The target is a bacterial protein containing a lysozyme inhibitor LprI-like N-terminal domain. The binder, an antibody Fv with a heavy chain (HC) and a light chain (LC), sits on a largely helical surface that mixes aromatic, aliphatic and charged side chains and is bordered by loops. All structures and changes in binding reported here come from computer modelling of the complex and are not measurements.

Target sequence: MKHILLVVSICFFSLTYSQNQAELEKVAYSEYLQSDKELKSLFNSILKGHNENPEFSKRLKQSQELWLGFRNFELESRFPNSEVNRSSNNNYGICESMFLTEFTLDRIKYFNTWFNDTTTEPCN

Starting design: VH: EVQLVESGGGLVQPGGSLRLSCAASGFTISDYTMHWVRQAPGKGLEWVASINLDYGIESYADSVKGRFTISADTSKNTAYLQMNSLRAEDTAVYYCARIDLLGIKTRGRIYGDYWGQGTLVTVSS VL: DIQMTQSPSSLSASVGDRVTITCRASQSIGSALAWYQQKPGKAPKLLIYSASSLESGVPSRFSGSRSGTDFTLTISSLQPEDFATYYCQQLLVLPLTFGQGTKVEIK

Residues are numbered sequentially along each chain rather than by an antibody scheme. Binder residues carry the prefix HC or LC, and unprefixed residues belong to the target.

In the starting design, CDR-H2 covers the helical patch around K40, F43, Q64 and E65, while CDR-H3 reaches Y29, E76 and R86. The light chain meets N72, F73 and E76, along with N81 and E83. Each round makes one mutation in the running best, initially the starting design, and is compared with it.

## Round 1: HC K105N

HC K105N, in CDR-H3, is predicted to be tolerated, with little change either way. The lysine forms a salt bridge with E76 and backbone hydrogen bonds to S82 and R86, whereas the shorter, neutral asparagine finds no lasting partner. The binder shifts, and HC T106 leaves Y29. The lysine's contacts thus appear dispensable in this version of the loop. The mutation is not kept.

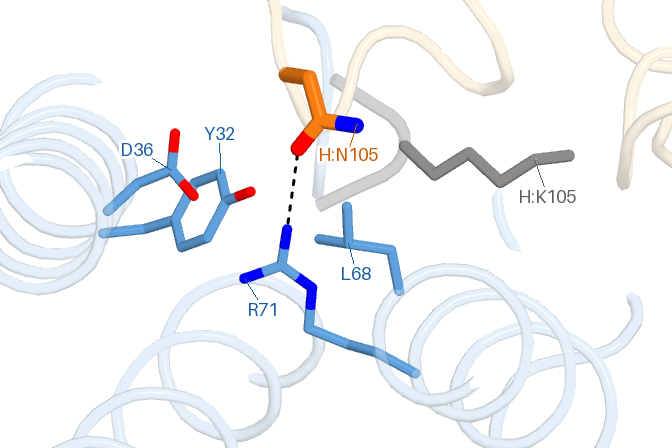
HC K105N near Y32, D36, L68 and R71, with the old binder overlaid on the new pose; in the close-ups the old side chain is gray, the new one orange and target residues blue. Dashes in these pictures mark polar contacts in a single prediction; a bond that most other predictions lack is treated as absent in the text.

## Round 2: HC L101W

HC L101W, also in CDR-H3, is predicted to impair binding. The leucine only grazes N72, and with tryptophan the model cannot place the binder reliably. The large indole may not fit here, although there are no dependable new contacts to confirm this. Leucine stays.

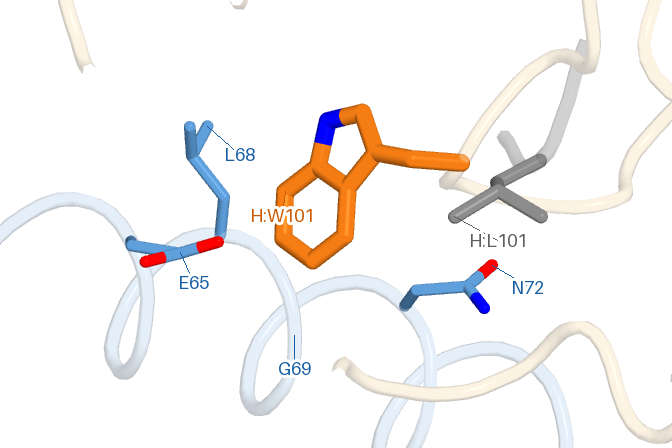
HC L101W with target residues E65, L68, G69 and N72.

## Round 3: LC S53K

With LC S53K in CDR-L2, the design is far less likely to bind, by the model. The serine donates a hydrogen bond to E83. Lysine could in principle pair with that carboxylate, yet the variant has no well-defined binding position. A short polar group may suit the spacing better than a long charged one, and the mutation is dropped.

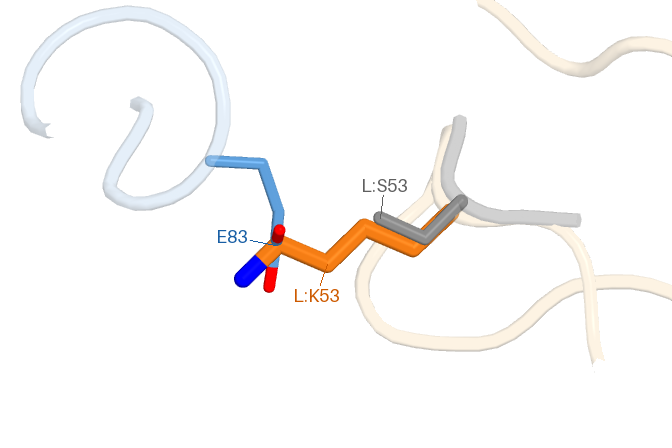
LC S53K beside E83, with the variant overlaid on the earlier pose.

## Round 4: HC S59G

The CDR-H2 mutation HC S59G is expected to reduce affinity sharply. Glycine removes the hydroxyl that hydrogen bonds to E65, and the placement of the binder becomes uncertain. Both the missing bond and a more flexible backbone could contribute. Serine is retained.

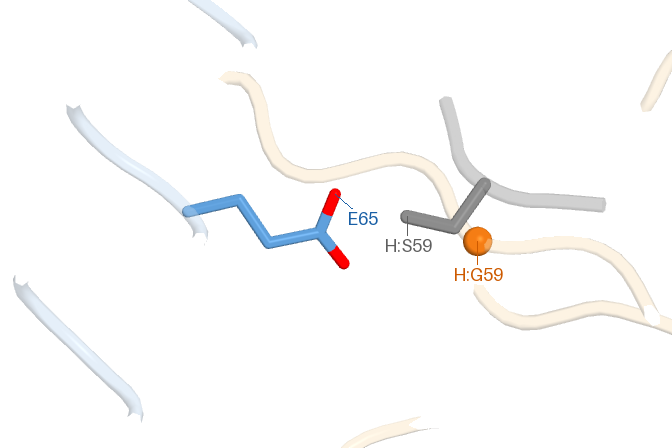
HC S59G beside E65, with the variant overlaid on the earlier pose.

## Round 5: HC G108F

HC G108F, in CDR-H3, is predicted to boost binding. Where glycine merely brushes R86, the phenyl ring lies against Y29, R86, E96, S97 and L100, plausibly covering surface that was left open.

The neighbouring contacts also change. HC R107 now rests against L75, hydrogen bonds to the F79 backbone and takes over the E76 salt bridge from HC K105. HC K105 also loses its backbone bond to R86, and HC T106 leaves Y29. This variant becomes the running best.

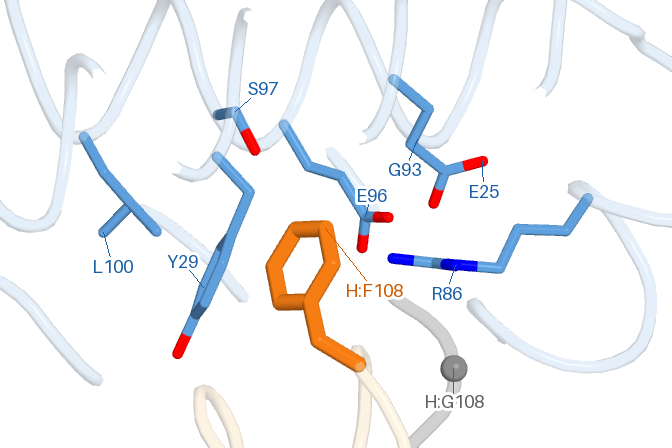
HC G108F among Y29, R86, E96, S97 and L100, with the old binder overlaid on the new pose.

## Round 6: HC R107G

At the adjacent position, HC R107G is predicted to improve binding greatly. The arginine looks well engaged, with salt bridges to E76 and E96, packing against L75 and S82, and hydrogen bonds to F79 and R86. Glycine gives these up and makes a backbone hydrogen bond to Y29.

HC I104 also gains a backbone bond to Y29, and HC K105 pairs with D36, despite coming close to the like-charged K40. HC F108 and HC I110 no longer lie against Y29. Glycine probably lets CDR-H3 adopt a better-fitting shape, worth more than the arginine's contacts. The running best now carries HC G108F and HC R107G.

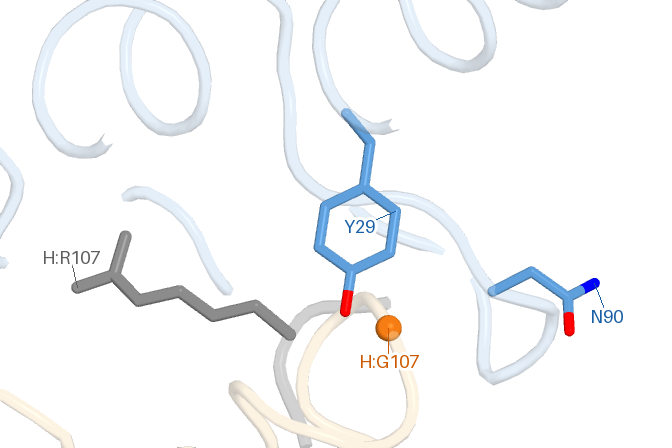
HC R107G near Y29 and N90, with the old binder overlaid on the new pose.

## Round 7: LC A32L

LC A32L, in CDR-L1, is predicted to be highly damaging. Leucine presses against E76, which alanine only skims. However, the backbone hydrogen bonds from LC S31 to E76 and from LC L92 to N72 disappear, as does the contact of LC V93 with G69. The extra bulk seems to hold the light chain off the helix, so alanine is kept.

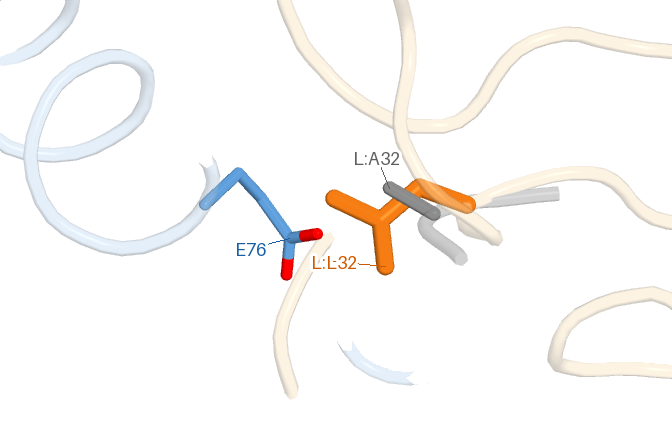
LC A32L beside E76.

## Round 8: LC L92P

In CDR-L3, LC L92P is predicted to diminish binding. Leucine lies across N72, F73 and E76 and bonds to N72 through its backbone. Proline, which has a compact ring and no amide hydrogen, retains only F73.

The binder moves, bringing LC A32 against E76 but breaking the links from HC D54 to N44, HC K105 to D36 and LC S31 to E76. The leucine therefore appears to help position both chains, and it remains.

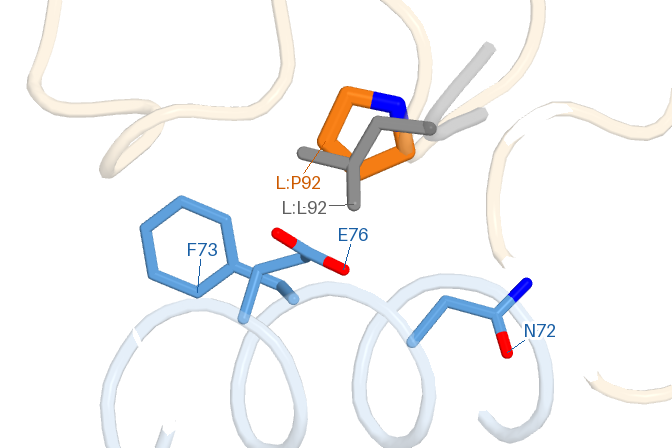
LC L92P with N72, F73 and E76.

## Round 9: LC Q27M

LC Q27M, in CDR-L1, is expected to leave affinity essentially unchanged. Methionine settles against F73, with which glutamine has only marginal contact in the running best. A nonpolar side chain suits the aromatic ring, but this probably peripheral contact adds little. The mutation is not carried forward.

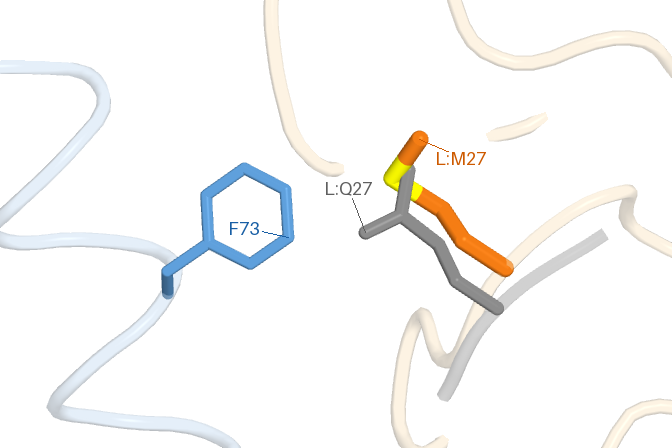
LC Q27M beside F73.

## Round 10: HC L102E

The CDR-H3 mutation HC L102E is predicted to impair binding severely. In the running best, the leucine rests against N72 and E76. Glutamate instead forms a salt bridge with R71, but also approaches the negatively charged D36.

In the altered pose, HC T106 gains a backbone bond to R86 and HC D54 moves away from D36, while HC I104 loses both Y29 and Y32. The new salt bridge apparently cannot offset the repulsion and the disturbed loop. The running best is unchanged.

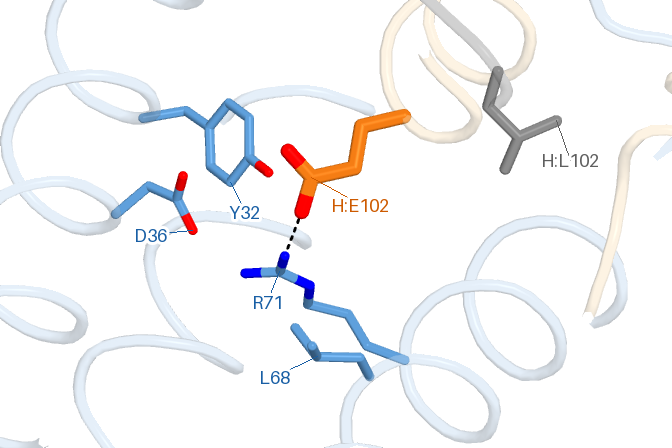
HC L102E near Y32, D36, L68 and R71, with the old binder overlaid on the new pose.

## Round 11: HC G103V

HC G103V makes the design much less likely to bind, by the model. This CDR-H3 glycine has no persistent contact with the target. Valine reaches Y29, and the binder shifts so that HC F108 meets K26. Meanwhile, HC I104 loses its hold on Y29 and Y32, and the salt bridge from HC K105 to D36 breaks. Glycine, which is retained, may allow a turn that a branched side chain obstructs.

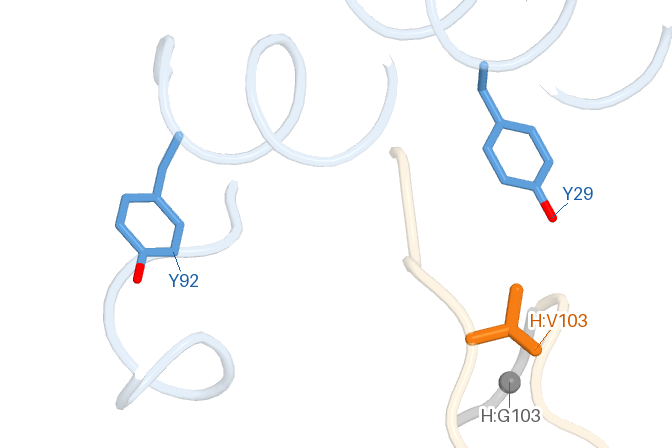
HC G103V with Y29 and Y92.

## Round 12: HC Y55I

HC Y55I, in CDR-H2, is expected to reduce affinity greatly. The tyrosine spans K40, F43, Q64 and L68, and with isoleucine the model finds no convincing arrangement of the complex. Hydrophobic character alone seems insufficient for a patch that suits a broad, flat ring. Tyrosine stays.

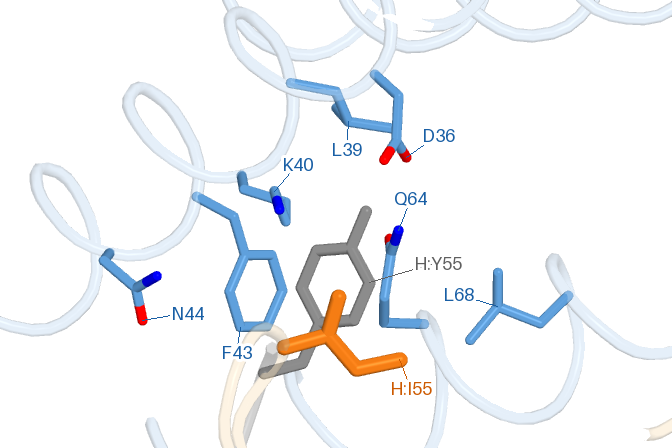
HC Y55I near K40, F43, Q64 and L68, with the variant overlaid on the earlier pose.

## Round 13: HC I57R

Nearby in CDR-H2, HC I57R is predicted to diminish binding markedly. Isoleucine nestles among K61, Q64 and E65, whose side chains have nonpolar stems. The arginine variant cannot be positioned with confidence. Although E65 offers an opposite charge, lost packing and repulsion from K61 may dominate. The mutation is discarded.

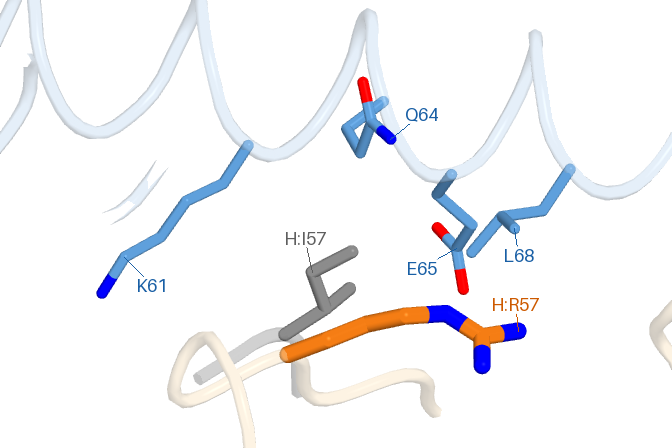
HC I57R near K61, Q64, E65 and L68, with the variant overlaid on the earlier pose.

## Round 14: HC G103P

HC G103P is predicted to be strongly damaging. Proline adds only a glancing contact with E76 where glycine has no stable partner. As with valine, the binder shifts, HC F108 meets K26, and HC I104 loses Y29 and Y32. HC D54 also moves away from D36. The shared pattern suggests that the loop needs glycine's small size or backbone freedom, and glycine is again retained.

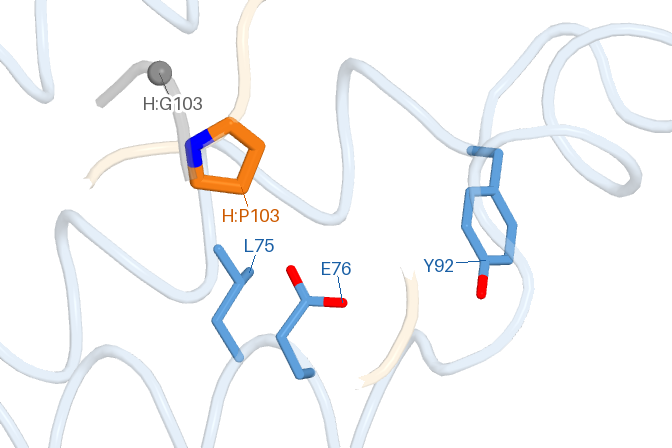
HC G103P with L75, E76 and Y92.

## Round 15: LC L94A

The CDR-L3 mutation LC L94A is predicted to impair binding. Both side chains make only slight contact with E65, so the direct contact does not explain the result. Elsewhere, LC L92 loses its bond to N72 and its packing against E76, and LC V93 leaves G69. The leucine may support the loop that presents these neighbours, and it is kept.

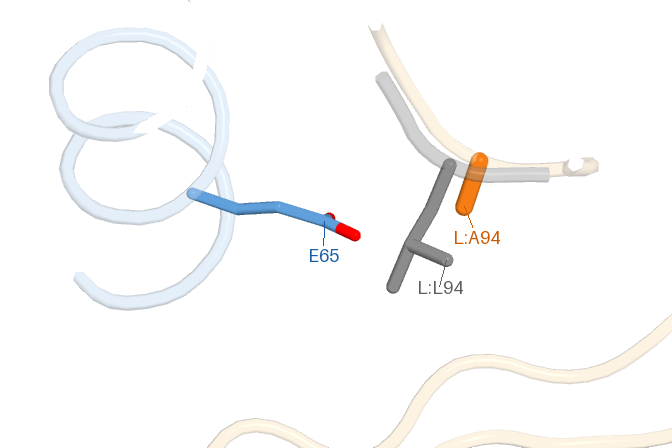
LC L94A beside E65, with the old binder overlaid on the new pose.

## Round 16: HC L102I

HC L102I is expected to reduce affinity substantially. Isoleucine keeps the leucine's contact with N72 but loses E76. The salt bridge from HC K105 to D36 and the backbone bond from HC G107 to Y29 also vanish. Since both glutamate and a leucine isomer disturb CDR-H3, the position appears to depend on shape as well as nonpolar character. The mutation is not adopted.

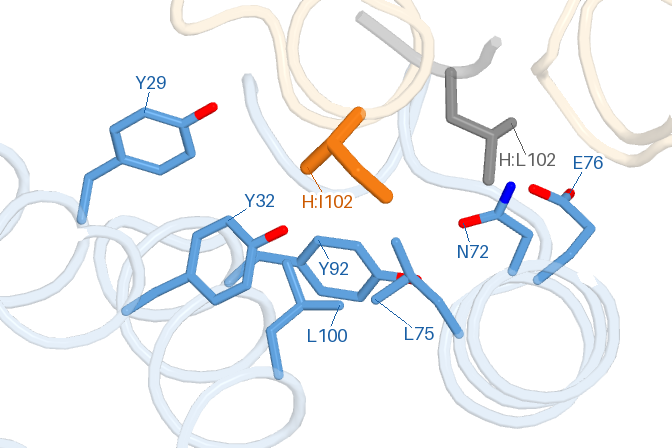
HC L102I among Y29, Y32, N72, L75 and E76.

## The final design

The best design overall is that of round 6, which combines HC G108F and HC R107G. It is predicted to bind far better than the starting design, although its modelled interface is only moderately confident.

Final design: VH: EVQLVESGGGLVQPGGSLRLSCAASGFTISDYTMHWVRQAPGKGLEWVASINLDYGIESYADSVKGRFTISADTSKNTAYLQMNSLRAEDTAVYYCARIDLLGIKTGFRIYGDYWGQGTLVTVSS VL: DIQMTQSPSSLSASVGDRVTITCRASQSIGSALAWYQQKPGKAPKLLIYSASSLESGVPSRFSGSRSGTDFTLTISSLQPEDFATYYCQQLLVLPLTFGQGTKVEIK

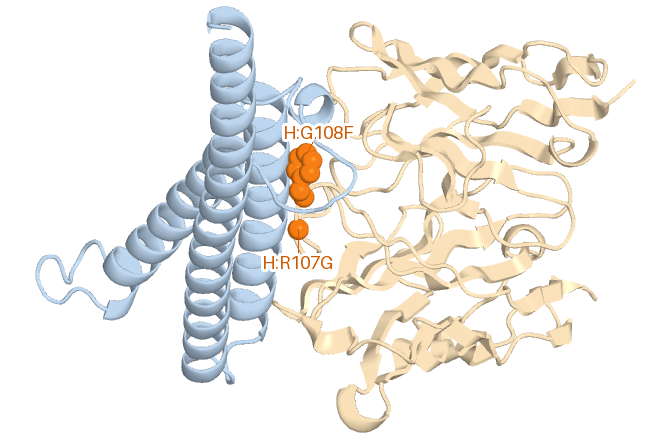
The whole final complex, with the target pale blue, the binder pale orange and the side chains that differ from the start as orange spheres.

## What the target wants from a binder

In CDR-H2, the predictions favor an aromatic ring at HC 55 over K40, F43, Q64 and L68, a compact hydrophobic side chain at HC 57, and a hydroxyl at HC 59 for E65.

In CDR-H3, they favor leucine at HC 101 and HC 102, glycine at HC 103 and HC 107, and phenylalanine at HC 108, which ends up against R86. This combination lets the loop backbone bond to Y29, places HC I104 against Y32, L75 and L100, and pairs HC K105 with D36.

On the light chain, the model prefers a small residue at LC 32, serine at LC 53, and leucine at both LC 92 and LC 94. LC L92 lies across N72, F73 and E76, with LC L94 apparently supporting it, while LC 27 accepts either glutamine or methionine.

The predictions argue against extra bulk at HC 101 or LC 32, proline at HC 103 or LC 92, and branching next to the backbone at HC 102 or HC 103. Charged replacements at LC 53, HC 57 and HC 102 also fare poorly despite nearby opposite charges. Overall, the model favors close packing and intact backbone hydrogen bonds over added salt bridges.